Nanobody mutants against a HigB toxin

An arginine on a helix of the target, a HigB family toxin from a bacterial type II toxin-antitoxin system, stands beside a stretch of hydrophobic strand residues. All structures and binding outcomes here come from prediction, not measurement.

Target: MKHSTTSRFWKCYDSLPVEIRTLADKNYDLLKSDSRHPSLHFKKVGKVWSVRIGIHHRAIAIEVDDGFLWMWIGLHSEYDKLIA

Starting nanobody: EVQLVESGGGLVQPGGSLTLSCAASGSTGFIPEMAWYRQAPGKKRELVAGILLIGFPIYMDSVKGRFTISRDNAKNSVYLQMNSLRAEDTAVYYCAAEYLERGLRVSTYWGQGTLVTVSS

Folding the sequences together gives this model.
């Protein structure tokens, strides 16, 4: 299963604290090696897929023919507004 | 070859409205995101609003509540309704489309820009 990222994702990522960017990198590597790892909480929510980045952050992807396209990363509070 | 054709720019009074349009042509590719950016003289190009194929509009803080982005997936077109315009909105506005290519490669294409001038 392949994973790719959009410029929207990287723009969101670049605005994050370094600690969160580091955790996002770790979780992305884990996602590529074991997408069912419990700490990821990788799951479908409505029309998108979600992964957990620590306690306070989430990332969003859409499923496409060849895998997943990651489009956004940010605060859990902003995530709740996006998926509503 | 992918081409983005922008329209709708012009001169408008403060408090006025404009609608920007952009149509993407020349490809059968999947377009996960379309967006509007702007660049004022001497400033960096900045994202104004973006919208994903599945919705999820995003806006820069200074335009929230005044601008509305929408897209028509059947026409591969994106629109920006700009209301309550202010002098600070004066800029060249650029349409951008992100295409998903084969092998999950993402490529970004840009329009030529359309000038919006908000002035008395």
């Amino acid at each position: 299963m392949k994973h790719s990222t959009t410029s929207r994702f990287w723009k969101c990522y670049d605005s994050l604290p370094v600690e969160i960017r580091t955790l996002a990198d770790k979780n992305y590597d884990l996602l590529k090696s074991d997408s069912r790892h419990p700490s990821l909480h990788f799951k479908k929510v409505g029309k998108v897929w979600s992964v957990r980045i620590g306690i306070h952050h989430r990332a969003i992807a859409i499923e496409v023919d060849d895998g997943f396209l990651w489009m956004w990363i940010g605060l859990h509070s902003e995530y709740d507004k996006l998926i509503a | 070859e992918v081409q983005l054709v922008e329209s709708g720019g012009g001169l408008v009074q403060p408090g006025g409205s404009l609608t920007l349009s952009c149509a993407a042509s020349g490809s059968t590719g999947f377009i996960p995101e379309m967006a509007w950016y702007r660049q004022a003289p001497g400033k960096k190009r900045e994202l104004v609003a973006g919208i994903l194929l599945i919705g999820f509009p995003i806006y820069m803080d200074s335009v929230k509540g005044r601008f509305t982005i929408s897209r028509d997936n059947a026409k591969n077109s994106v629109y920006l309704q700009m209301n309550s315009l202010r002098a600070e909105d004066t800029a060249v506005y650029y349409c951008a489309a992100e295409y998903l290519e084969r092998g999950l490669r993402v490529s970004t294409y840009w329009g030529q820009g359309t000038l919006v001038t908000v002035s008395s």

Numbering is sequential along each chain, not by an antibody scheme, and all edits are in the binder. At the start, binder Glu33 in CDR1 forms a salt bridge with that arginine, Arg8. CDR2 lies against target Arg8, Ile60, Met71 and Leu82, while CDR3 reaches the target's N-terminal residues and the loop bearing Val64 and Asp66.

Problem. What happens when Leu52 goes to Val and Leu104 to Asn?

Solution. The pair is predicted to weaken binding, so the start is retained. Leu52 rested on target Met71, and Leu104 on target Lys2, Ser4 and Asp66. Both edits remove hydrophobic surface, a plausible cost, but the mutant has no reliable pose to inspect.

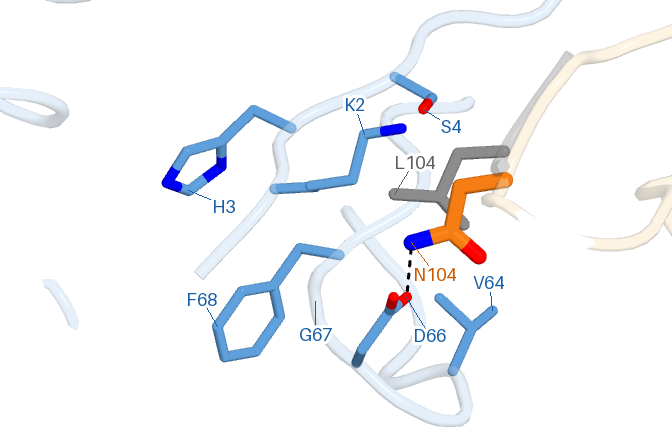
Leu104 to Asn, with the old side chain gray, the new one orange, and target residues including Lys2, Ser4 and Asp66 blue. Dashes in these pictures mark polar contacts in a single prediction; a bond that most other predictions lack is treated as absent in the text.

Problem. How do Phe30 to Leu and Phe56 to Leu fare together?

Solution. They are predicted to strengthen binding greatly, and both carry forward. In CDR1, Leu30 only grazes target Ile62, where the ring had packed. In CDR2, position 56 trades target Ile60 for Trp72 and keeps Leu82. Binder Tyr37 gains a hydrogen bond to target Lys11, and binder Ile54 and Leu100 reach target Val48 and Leu69, respectively. Smaller side chains may let the loops settle, though neither edit can be credited alone.

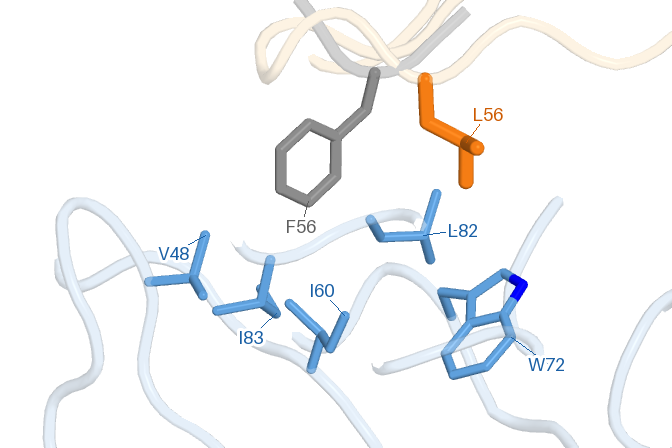
Phe56 to Leu near target Ile60, Trp72 and Leu82.

Problem. What does Ile54 to Asn do to the best design so far?

Solution. It is predicted to weaken binding greatly. Ile54 in CDR2 lay against target Val48 and Met71, and the mutant cannot be placed with confidence. A polar amide probably suits those nonpolar neighbours poorly.

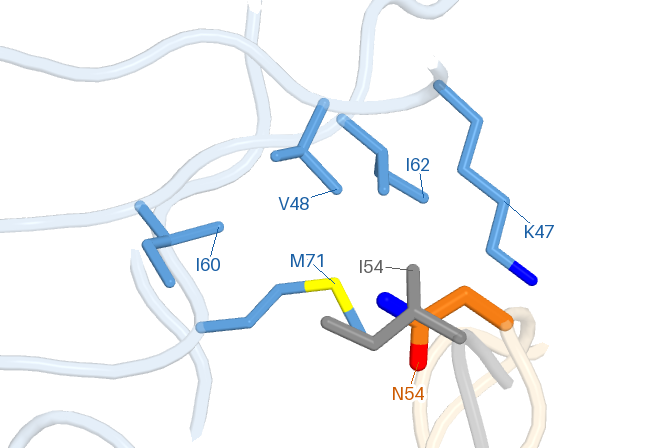
Ile54 to Asn near target Val48 and Met71.

Problem. What about Leu52 to Ile with Ile54 to Arg?

Solution. Predicted binding weakens sharply. Leu52 had touched target Arg8, and Ile54 target Val48 and Met71; no dependable pose remains. A charge on that hydrophobic patch may be costly, but the branching of Ile52 could also matter.

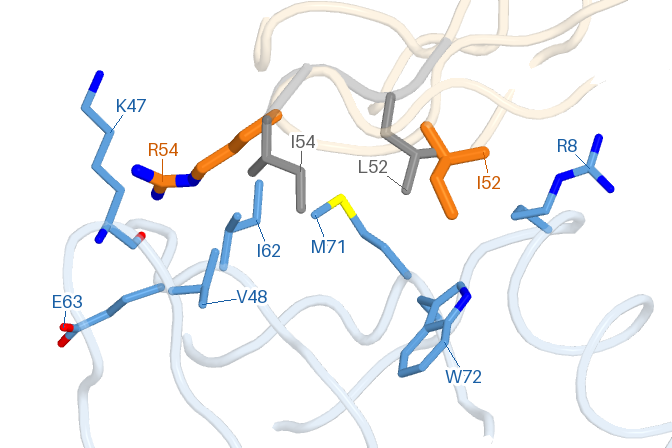
Leu52 to Ile and Ile54 to Arg, overlaid on the earlier pose near target Arg8, Val48 and Met71.

Problem. How does CDR3 respond to Leu100 to Phe and Leu104 to Gln?

Solution. A large weakening is predicted. Leu100 covered target Val64 and Leu69, and Leu104 sat among target Lys2, Ser4 and Asp66. Added bulk or polarity could disturb that fit, but the new pose is too uncertain to tell.

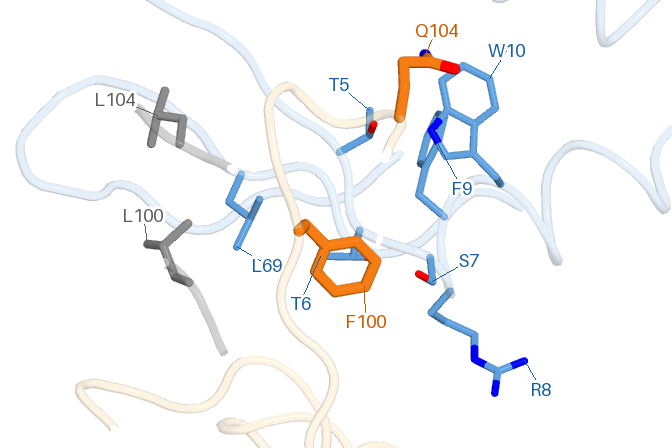
Leu100 to Phe and Leu104 to Gln, overlaid on the earlier pose near target Thr5, Ser7 and Leu69.

Problem. What follows from Ile58 to Asp and Gly103 to Arg?

Solution. Predicted binding is about unchanged, and neither edit is kept. Asp58 gives up most of the packing on target Arg8, while Arg103 approaches the like-charged target Lys2. Binder Leu47 and Leu104 gain contacts as Tyr37 and Leu100 lose some, so the effects may cancel.

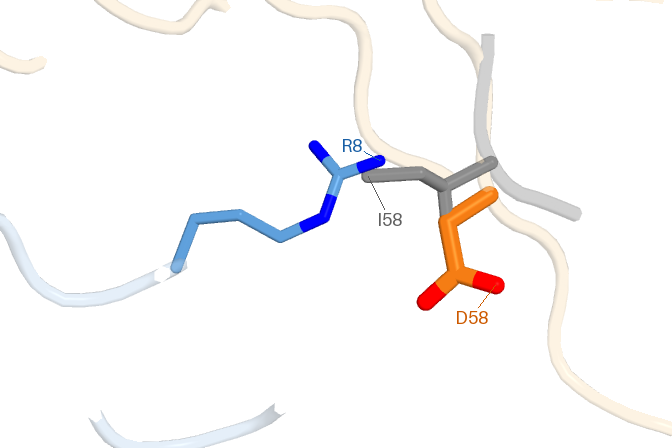
Ile58 to Asp beside target Arg8.

Problem. What is the effect of Glu33 to Arg with Leu56 to Ile?

Solution. This mutant is predicted to bind far more weakly. Glu33 paired with target Arg8, and Leu56 touched target Trp72 and Leu82. Charge reversal probably turns attraction into repulsion, although no trustworthy pose shows it and Ile56 may contribute.

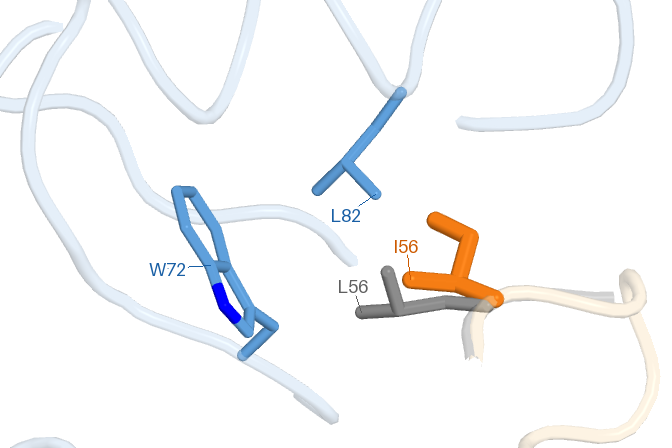
Leu56 to Ile, overlaid on the earlier pose near target Trp72 and Leu82.

Problem. What comes of Leu53 to Ile and Val106 to Leu?

Solution. Together they are predicted to strengthen binding, and both join the best design so far. The old side chains only brushed the target. Now Ile53 in CDR2 meets target Met71, and Leu106 in CDR3 rests on target Thr6 and Leu69. The backbone of binder Leu56 gains a hydrogen bond to target Arg8, while binder Tyr37 loses its bond to target Lys11. Closer packing is a likely reason for the gain.

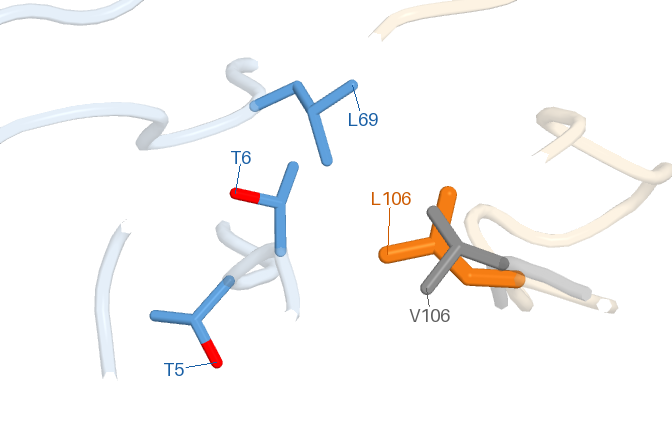
Val106 to Leu near target Thr5, Thr6 and Leu69.

Problem. Where do Glu33 to Tyr and Leu56 to Phe lead?

Solution. They are predicted to weaken binding greatly. Tyr33 still touches target Arg8 but forms no salt bridge. Phe56 keeps target Trp72 and Leu82 but loses the backbone bond to Arg8. This mutant cannot separate the two losses.

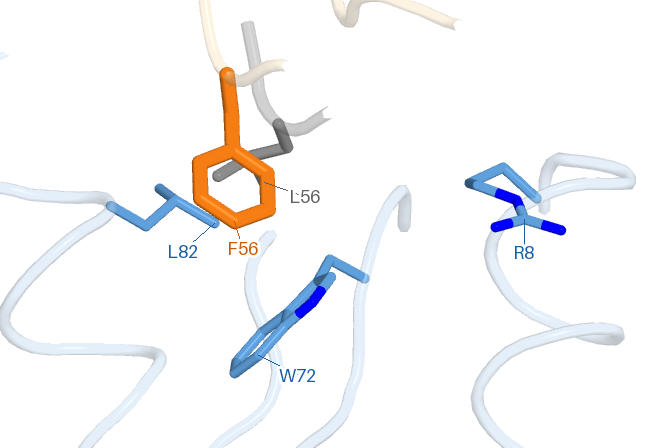
Leu56 to Phe near target Arg8, Trp72 and Leu82.

Problem. How about Leu52 to Met with Glu98 to Ser?

Solution. Weaker binding is predicted. Met52 preserves the contacts with target Arg8 and Met71. Glu98 in CDR3 hydrogen bonded to the side chain and backbone of target Ser7, whereas Ser98 makes no lasting contact, presumably being too short.

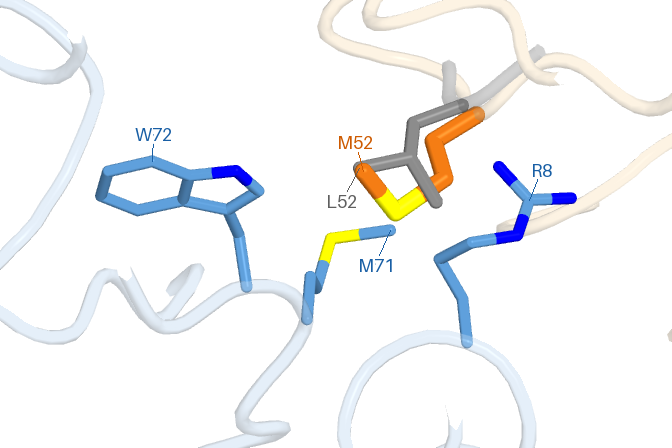
Leu52 to Met near target Arg8 and Met71.

Problem. What if Glu33 goes to Tyr and Glu98 to Gln?

Solution. Predicted binding weakens greatly. The glutamates held target Arg8 and Ser7, respectively, and the mutant finds no convincing pose. Removing both carboxylates may release this helix.

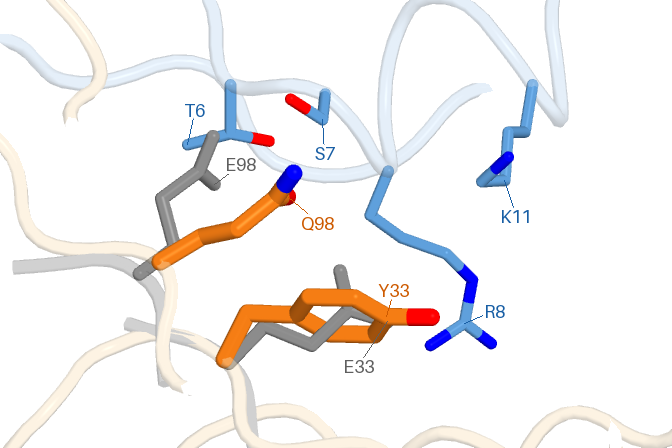
Glu33 to Tyr and Glu98 to Gln, overlaid on the earlier pose near target Ser7 and Arg8.

Problem. How do Leu56 to Trp and Glu98 to Thr perform?

Solution. The combination is predicted to weaken binding. Trp56 extends beyond target Trp72 and Leu82 to Ile60, Tyr79 and Ile83, and hydrogen bonds to the Leu82 backbone instead of Arg8. Thr98, however, lets go of target Ser7. Broader packing apparently does not offset the losses.

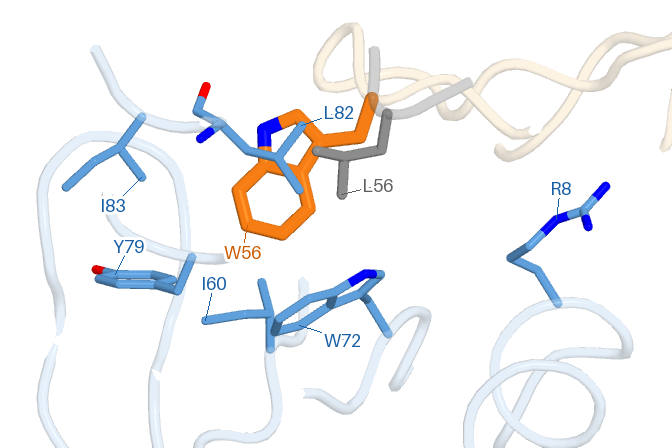
Leu56 to Trp near target Trp72, Tyr79 and Leu82.

Problem. What does Glu33 to Tyr do alone?

Solution. It is predicted to weaken binding greatly. Packing on target Arg8 survives, but the salt bridge disappears, along with the backbone bond from binder Leu56. This edit suffices for a large loss, suggesting that an aromatic ring cannot replace the negative charge.

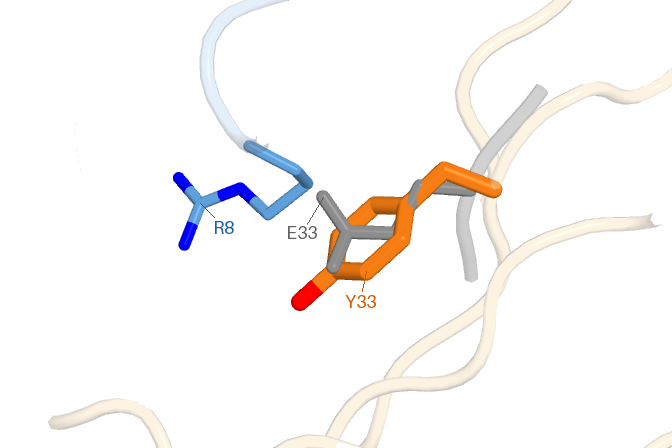
Glu33 to Tyr beside target Arg8.

Problem. What results from Glu33 to Asp with Leu104 to Phe?

Solution. Much weaker binding is predicted. Asp33 retains the salt bridge to target Arg8. Phe104 spreads onto target Val64, Gly67 and Phe68 but loses the backbone hydrogen bond to target Ser4. Binder Pro32, Ile53 and Leu56 also lose contacts, while Ala35 and Tyr37 gain them. The shorter acid or the larger ring may shift the whole binder.

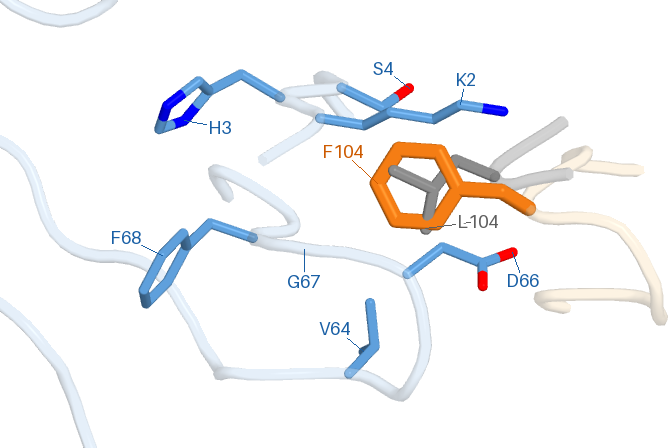
Leu104 to Phe near target Ser4, Val64 and Phe68.

Problem. What does Leu56 to Phe do alone?

Solution. It is predicted to strengthen binding and is kept. Phe56 stays on target Trp72 and Leu82, without the backbone bond to Arg8. Binder Ile54 gains target Met71 and Leu82, though binder Leu52 and Leu104 shed some packing. The ring may consolidate this hydrophobic cluster. The loss when it was paired with Tyr33 thus points to the tyrosine. The early gain from Leu30 with Leu56 may reflect Leu30, although the background has since changed.

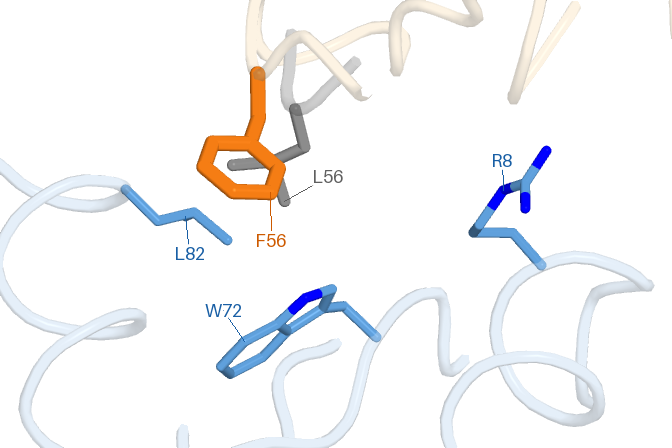
Leu56 to Phe among target Arg8, Trp72 and Leu82.

Problem. How does Ile54 to Phe compare with the best design so far?

Solution. Binding is predicted to weaken. The ring keeps target Val48 and Met71 but exchanges Leu82 for Ile60. Shape seems to matter here as well as hydrophobicity.

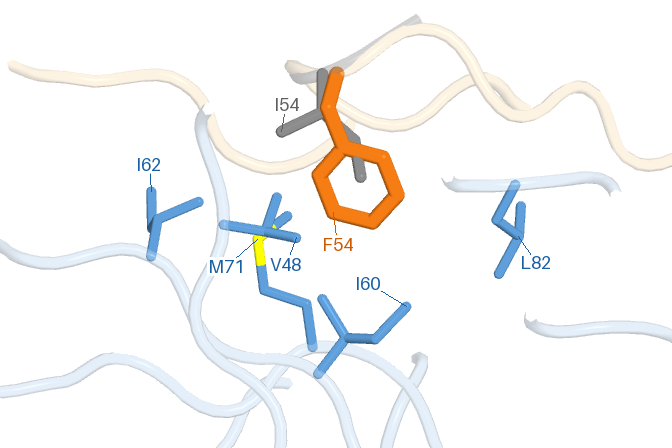
Ile54 to Phe near target Val48, Ile60, Met71 and Leu82.

Problem. What happens with Phe56 to Met and Glu98 to Tyr?

Solution. The edits are predicted to weaken binding greatly. Met56 holds target Trp72 and Leu82 and regains the backbone bond to Arg8. Tyr98 merely skims target Ser7, and the lost hydrogen bonds there are the likelier cause, though that edit is not isolated.

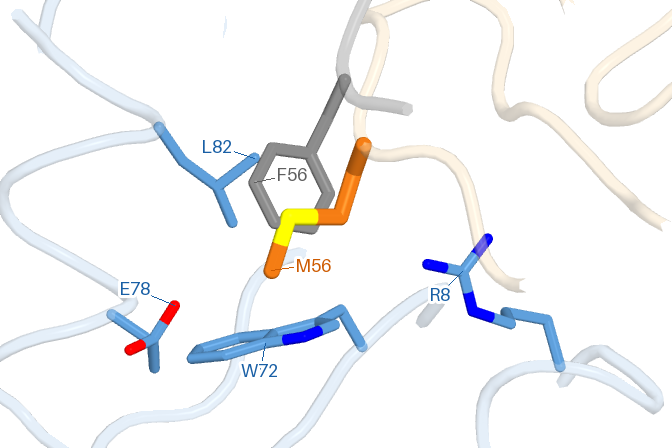
Phe56 to Met near target Arg8, Trp72 and Leu82.

The best design overall carries Phe30 to Leu, Leu53 to Ile and Val106 to Leu, with Phe56 as at the start. It is predicted to bind far more strongly than the starting nanobody, through a confidently modelled interface.

Its sequence: EVQLVESGGGLVQPGGSLTLSCAASGSTGLIPEMAWYRQAPGKKRELVAGILIIGFPIYMDSVKGRFTISRDNAKNSVYLQMNSLRAEDTAVYYCAAEYLERGLRLSTYWGQGTLVTVSS

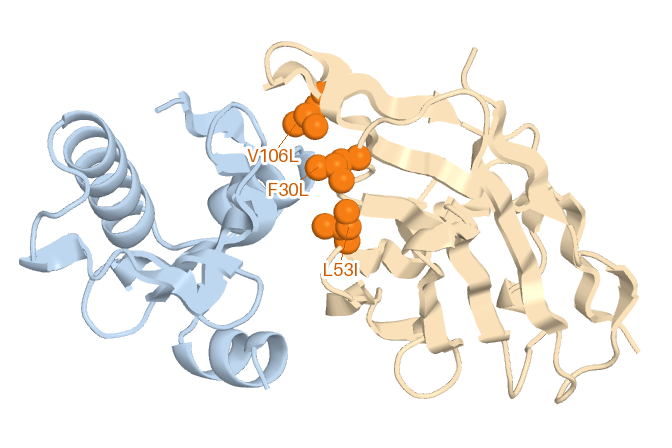
The final complex, with the target pale blue, the binder pale orange and side chains that differ from the start as orange spheres.

The predictions favor a binder that combines polar anchors on the target's helix with well-fitted hydrophobic packing. Glu33, paired with target Arg8, is the clearest anchor. Glu98, bonded to target Ser7, appears to be another, although it was only ever changed alongside a second edit. In CDR2, they favor branched Ile54 against target Val48, Met71 and Leu82, and aromatic Phe56 against target Trp72 and Leu82. In CDR3, they favor leucines: Leu100 on target Val64 and Leu69, Leu104 on target Lys2, Ser4 and Asp66, and Leu106 on target Thr6 and Leu69.

Single edits argue against Tyr at binder position 33 and Asn or Phe at 54. Paired edits caution, less firmly, against any other replacement of Glu33 and against changing Leu52, Glu98 or Leu104, even when the mutant touches more of the target.